# Mutating a minibinder against a Paramecium methyltransferase domain protein

Target, a methyltransferase domain-containing protein from Paramecium: MNQFQSIREGYEQIGHEQYYQEYGSNYKNPHEDKIKQALLMGLAKWKPKLIKVLDLACGSGEITLILKSLGVKNIVAIDPYTMEAFKKRTGEECLPISFEQIADGQIGDHEYSLIICSYAMHLADDSLLPGLCMQLAMISKHMIILSPHKRPVIKWGWNQVDEIIKDKTHARFYTSTYL

Starting binder: MEYDELLEKMEEELKGMDLEELRKARRELIKFAAPFESKPKSSEDEEERKFLRSLARLILKAIREKKQ

This is the structural model for those sequences.
């Protein structure tokens, strides 16, 4: 069973209706502000290379837009459910690839300097995490996970270097054990 | 066979693989290696973990070379 899809179903039911009714294409919601602040603090502190960045579980494109505002030119975005919203908000295309497909090896062999995953991985089923994390560790030197809690605990393929907590948003920085 | 000797043998085998074979080897290595990343530390498990990480790096190097 696809555990990432189960998590996304909950968000889609509540998020789709409320998001499109209240916020429209360009309206900013309060959660995006604290996510942006935590990410910018982490990028300023850790200074990872931004040569090629993966926006994993990109949603409607909040992280991609932040990266574009910083001048990052080489961004790949992945989300299995939000392609239309992503295109509308960012003007870009995202790849429709799920966490389950990544864990099965369907992410390819491109190498990234940084993966950013915002408010998605903490919802993944624990059984999915080993395969997912190992696959990601083979394609990127660094990863940032943004989460409202201490979960997920990443034990496979990654060493946690640091954590920043800003307004209950956790930003955790990892280095691959493989690259 | 010692891990160093086995890595040398595997490196020779990897040189003979095309990109599709190397990608398969990476997928198989990940499936095999994942349990060792979560096991309690022991000297035996740590040596196996080091071996699997070294093999993974050889596979990644081979993939990079085939893509050039």
């Amino acid at each position: 069973m696809n555990q990432f899809q189960s998590i996304r179903e909950g968000y889609e039911q509540i998020g789709h209706e409320q998001y499109y009714q209240e916020y429209g294409s360009n309206y900013k919601n309060p959660h995006e502000d604290k996510i942006k602040q935590a990410l910018l603090m982490g990028l300023a502190k850790w200074k990872p290379k931004l040569i090629k960045v993966l926006d994993l579980a990109c949603g409607s494109g909040e992280i991609t837009l932040i990266l574009k505002s910083l001048g990052v030119k080489n961004i790949v975005a992945i989300d299995p459910y939000t392609m239309e919203a992503f295109k509308k908000r960012t003007g870009e295309e995202c790849l429709p690839i799920s966490f389950e497909q990544i864990a099965d090896g369907q992410i390819g062999d491109h190498e990234y300097s940084l993966i950013i995953c915002s408010y998605a991985m903490h919802l993944a089923d624990d059984s999915l995490l080993p395969g997912l994390c190992m696959q990601l560790a083979m394609i990127s030197k660094h990863m940032i996970i943004l989460s409202p809690h201490k979960r997920p605990v990443i034990k496979w393929g990654w060493n946690q270097v640091d954590e920043i907590i800003k307004d209950k948003t956790h930003a955790r920085f990892y280095t691959s054990t493989y690259l | 066979m010692e891990y160093d000797e086995l890595l040398e043998k595997m490196e020779e085998e990897l040189k003979g693989m095309d990109l599709e074979e190397l990608r398969k080897a990476r997928r198989e290595l990940i499936k095999f290696a994942a349990p060792f990343e979560s096991k309690p530390k022991s000297s035996e498990d740590e040596e196996e973990r080091k071996f699997l990480r070294s093999l993974a790096r050889l596979i990644l190097k081979a993939i990079r070379e085939k893509k050039q």

All structures and binding effects here were predicted by computer, not measured.

## Trial 1: I30Y, E37R, S38I

On the binder's second helix, Ile30 lay against target Met134, Gln135 and Met138. Binder Glu37 and Ser38 met target Trp156, with Glu37 also touching Met134 and hydrogen-bonding to Tyr178. The variant came out far behind the starting design, the initial reference, in the prediction. No reliable pose emerged; crowding by tyrosine or loss of the glutamate's bond may have contributed.

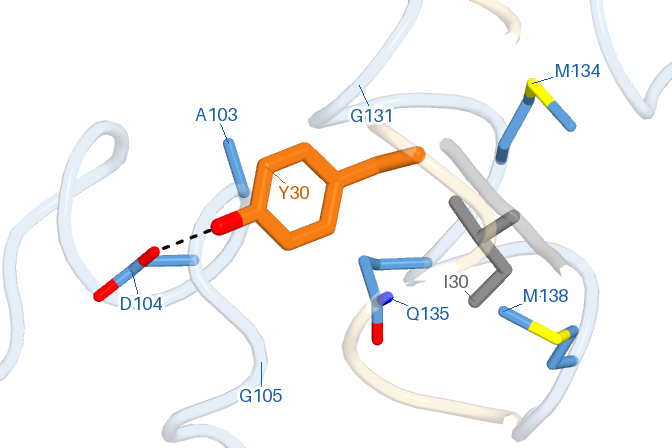
I30Y near target Met134, Gln135 and Met138, with the old side chain gray, the new orange and target residues blue. Throughout, dashed lines are the polar contacts of just the one model drawn; the text follows the consensus of the predictions, so the two can differ.

## Trial 2: L19I, A33L, E37V

Binder Leu19 grazed target Asp109, Ala33 brushed target Met134 and Tyr178, and Glu37 bonded to that tyrosine. This combination fell far behind in the prediction and could not be placed confidently. Valine cannot supply the glutamate's hydrogen bond, though the other mutations may also have mattered.

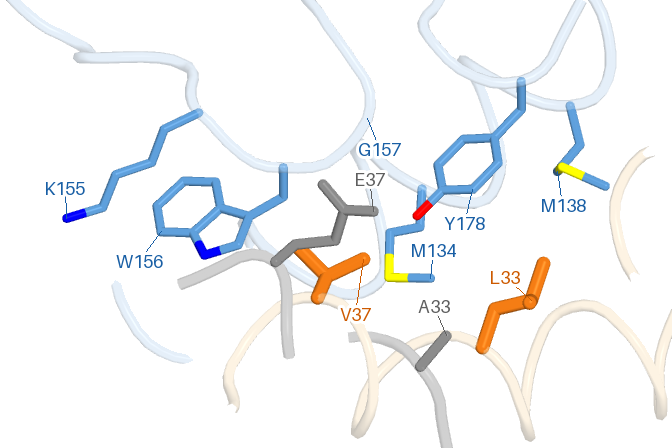
E37V and A33L near target Met134, Trp156 and Tyr178.

## Trial 3: A34Y, L60I, I63F

Binder Ala34 skimmed target Pro130, Met134 and Trp156. On the third helix, Leu60 touched target Met138, and Ile63 target Asp109. The prediction was essentially unchanged. Tyr34 rested on Pro130 and Met134, Ile60 added target Leu179, and Phe63 kept Asp109, suggesting room for these substitutions.

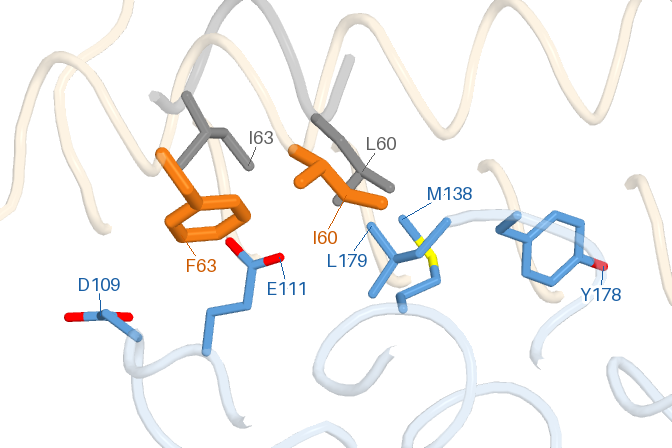
L60I and I63F near target Asp109, Met138 and Leu179.

## Trial 4: R53Q, L60N

Binder Arg53 lay along target Thr177 and Tyr178, while Leu60 met target Met138. The variant finished level with the reference in the prediction. Gln53 kept both partners and Asn60 shifted to target Leu179, so neither the arginine's charge nor the leucine's hydrophobicity seemed essential.

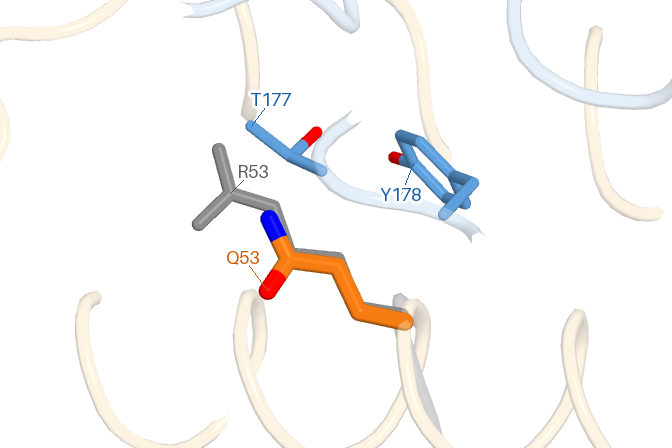
R53Q beside target Thr177 and Tyr178.

## Trial 5: R23K, L52T, L60Y

Binder Arg23 formed a salt bridge with target Asp109, Leu52 grazed target Tyr178, and Leu60 contacted target Met138. The prediction put this variant far behind, without a dependable pose. Lysine preserved the charge, so suspicion fell more on the bulky tyrosine or on threonine, a poor helix former.

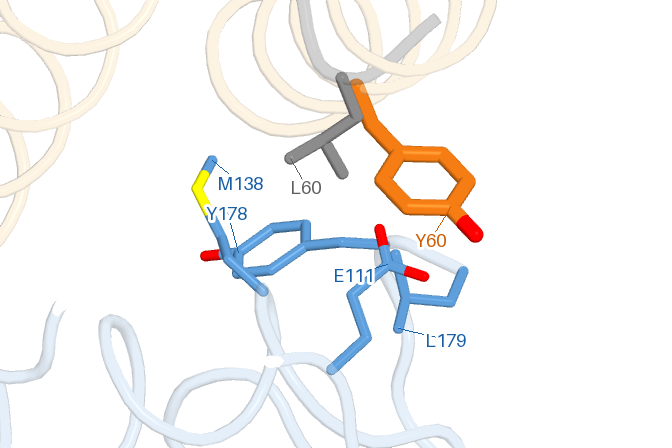
L60Y near target Glu111, Met138, Tyr178 and Leu179.

## Trial 6: I30E, S38R, A56S

Binder Ile30 and Ala56 shared target Met138, and Ser38 adjoined target Trp156. These mutations came out far behind in the prediction. The model found no convincing arrangement, perhaps because charged and polar groups now faced a largely nonpolar surface.

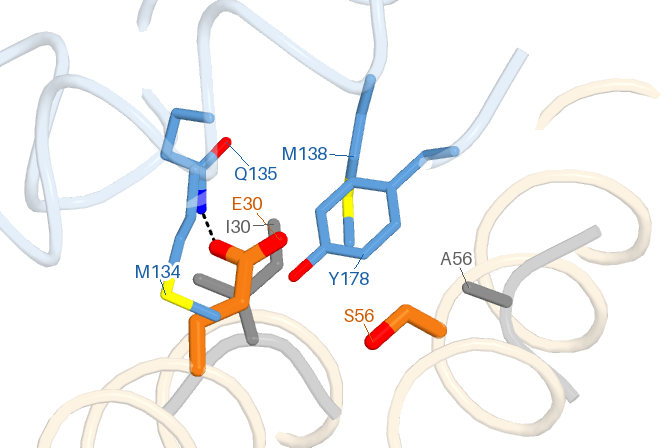
I30E and A56S near target Met134, Gln135, Met138 and Tyr178.

## Trial 7: F36V, K67R

Binder Phe36 had no lasting target contact, whereas Lys67 paired with target Asp109. The variant moved far ahead in the prediction and became the reference. Arg67 kept the salt bridge and reached target His110, while binder Ser38 gained a hydrogen bond to target Trp156. Arginine's broader charged group may have suited this loop, but Val36, still without steady contact, could have acted through the binder's fold.

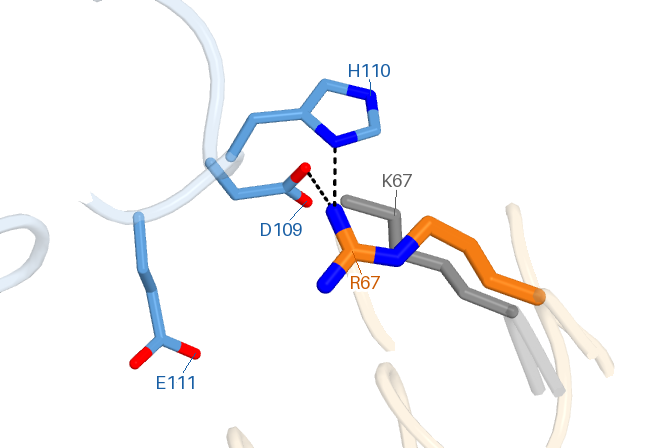
K67R beside target Asp109, His110 and Glu111.

## Trial 8: R53Q, A56S

Binder Arg53 hydrogen-bonded to target Thr177 and touched Tyr178; Ala56 sat against target Met138 and Tyr178. The pair came out behind in the prediction. Gln53 preserved its contacts. Ser56 bonded to Tyr178's backbone but left Met138, and binder Arg57 traded Tyr178 for target Leu179. Since R53Q had been tolerated earlier, the polar serine was the likelier liability.

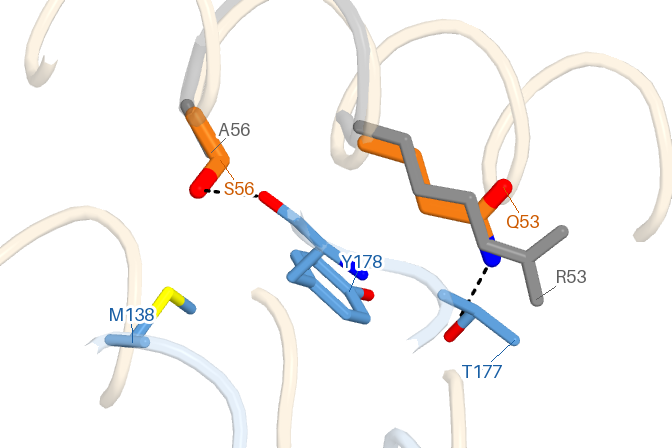
R53Q and A56S near target Met138, Thr177 and Tyr178.

## Trial 9: E37R, R67A

Binder Glu37 contacted target Met134 and Trp156 and bonded to Tyr178, while Arg67 paired with target Asp109. In the prediction, the variant trailed far behind, with no trustworthy pose. Every variant replacing Glu37 had fared this way, suggesting its importance, although it was never mutated alone.

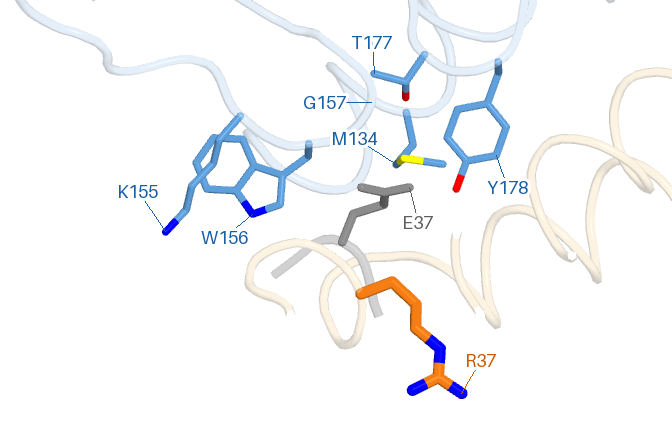
E37R, overlaid on the reference pose, near target Met134, Trp156 and Tyr178.

## Trial 10: L52F, R64Q

Binder Leu52 brushed target Tyr178, and Arg64 made a salt bridge with target Glu111. The prediction scarcely moved. Phe52 held no steady contact and Gln64 only grazed target His110, so the bridge appeared dispensable, perhaps offset by a new one between binder Arg26 and target Asp109. Binder Glu37 also lost its bond to Tyr178, so that bond alone probably did not explain its apparent importance.

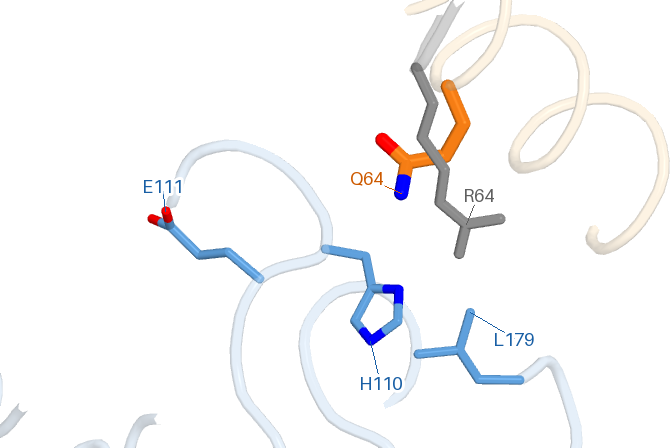
R64Q near target His110, Glu111 and Leu179.

## Trial 11: I30A, R53Q, K61A

Binder Ile30 touched target Gln135 and Met138, Arg53 engaged target Thr177 and Tyr178, and Lys61 had no regular partner. This set came out far ahead in the prediction and became the reference. Ala30 additionally reached target Met134, and binder Arg27 gained a backbone hydrogen bond to Gln135. Gln53 kept its packing without the hydrogen bond, and Ala61 remained unengaged. Alanine at position 30 may have let the helix settle closer, though no trial isolated it.

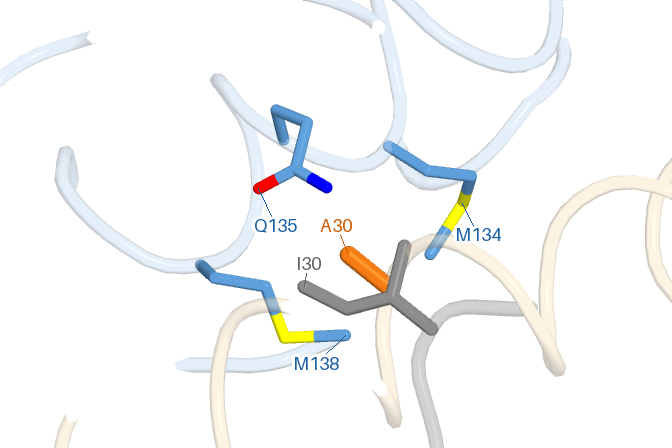
I30A against target Met134, Gln135 and Met138.

## Trial 12: R27Q, A30W, K41Q

Binder Arg27 contacted target Gly105 and Gln135, Ala30 nestled against target Met134, Gln135 and Met138, and Lys41, in a loop, had no steady partner. The variant dropped far behind in the prediction. Its placement was uncertain, plausibly because tryptophan could not fit where alanine had.

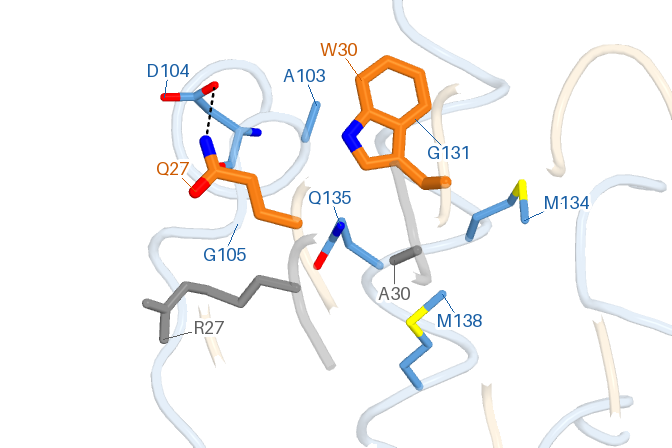
A30W and R27Q near target Gly105, Met134, Gln135 and Met138.

## Trial 13: R23L, S54G

Binder Arg23 formed a salt bridge with target Asp109; Ser54 made no consistent contact. The prediction showed a near tie, and the reference stayed. Leu23 still touched Asp109, while binder Arg67 regained its bridge to that aspartate, possibly compensating for the lost charge.

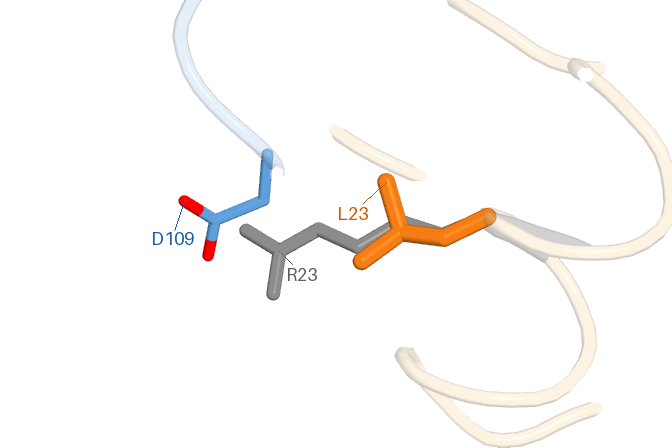
R23L beside target Asp109.

## Trial 14: A30L, L52Q, A56G

Binder Ala30 and Ala56 flanked target Met138, while Leu52 and Ala56 rested on target Tyr178. The result lay far behind in the prediction. Leu30 retained alanine's partners, but Gln52 and Gly56 made only glancing contact, and binder Arg27 lost target Gly105 and Gln135. Leucine may have displaced the second helix, while glycine removed a packing methyl group and could have loosened the third.

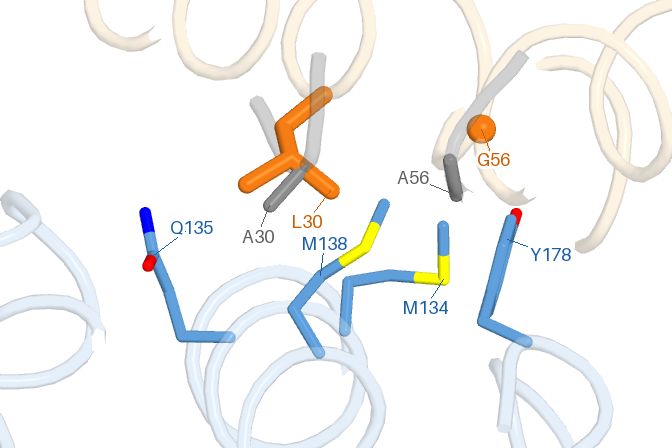
A30L and A56G near target Met134, Gln135, Met138 and Tyr178.

## Trial 15: R23L, P35E, L60A

Binder Arg23 paired with target Asp109, Pro35 had no stable contact, and Leu60 touched target Glu111. The variant came out ahead in the prediction and became the reference. Leu23 stayed on Asp109, Ala60 skimmed Glu111 and target Leu179, and binder Ala33 gained packing against target Met134. Glu35 found no steady partner, but removing proline may have stabilized the helix. The contacts did not establish which mutation helped.

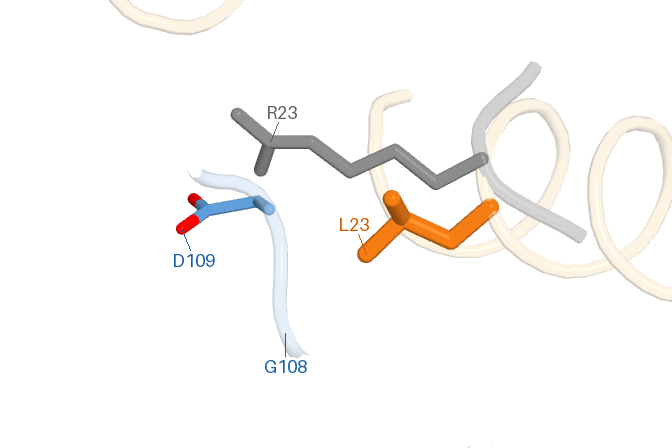
R23L near target Gly108 and Asp109.

## What the predictions favored

The best design carried R23L, I30A, P35E, F36V, R53Q, L60A, K61A and K67R, and finished far ahead of the start in the prediction.

Final binder: MEYDELLEKMEEELKGMDLEELLKARRELAKFAAEVESKPKSSEDEEERKFLQSLARLIAAAIREKRQ

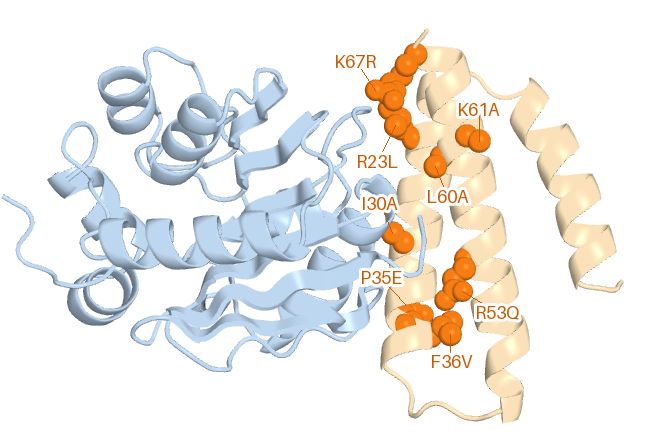
The final complex, target pale blue and binder pale orange, with side chains differing from the start as orange spheres.

The predictions favored small nonpolar side chains against target Met134, Met138 and Tyr178, particularly binder Ala30 and Ala56. They also favored keeping binder Glu37 beside target Trp156 and Tyr178, with Ser38 hydrogen-bonding to the tryptophan.

Around this center, binder Arg26 and Arg57 bonded to the target's backbone, and Arg27 lay against target Asp104 and Gly105. Binder Arg67 accompanied a large predicted gain at target Asp109, although its final hydrogen bond was to the backbone. Positive charge appeared optional at binder positions 23, 53 and 64, and position 60 accepted small or medium side chains.

With the caution that mutations were always tested in combination, the predictions argued against aromatic or acidic residues, and possibly leucine, at binder position 30, against serine or glycine at 56, and against replacing Glu37.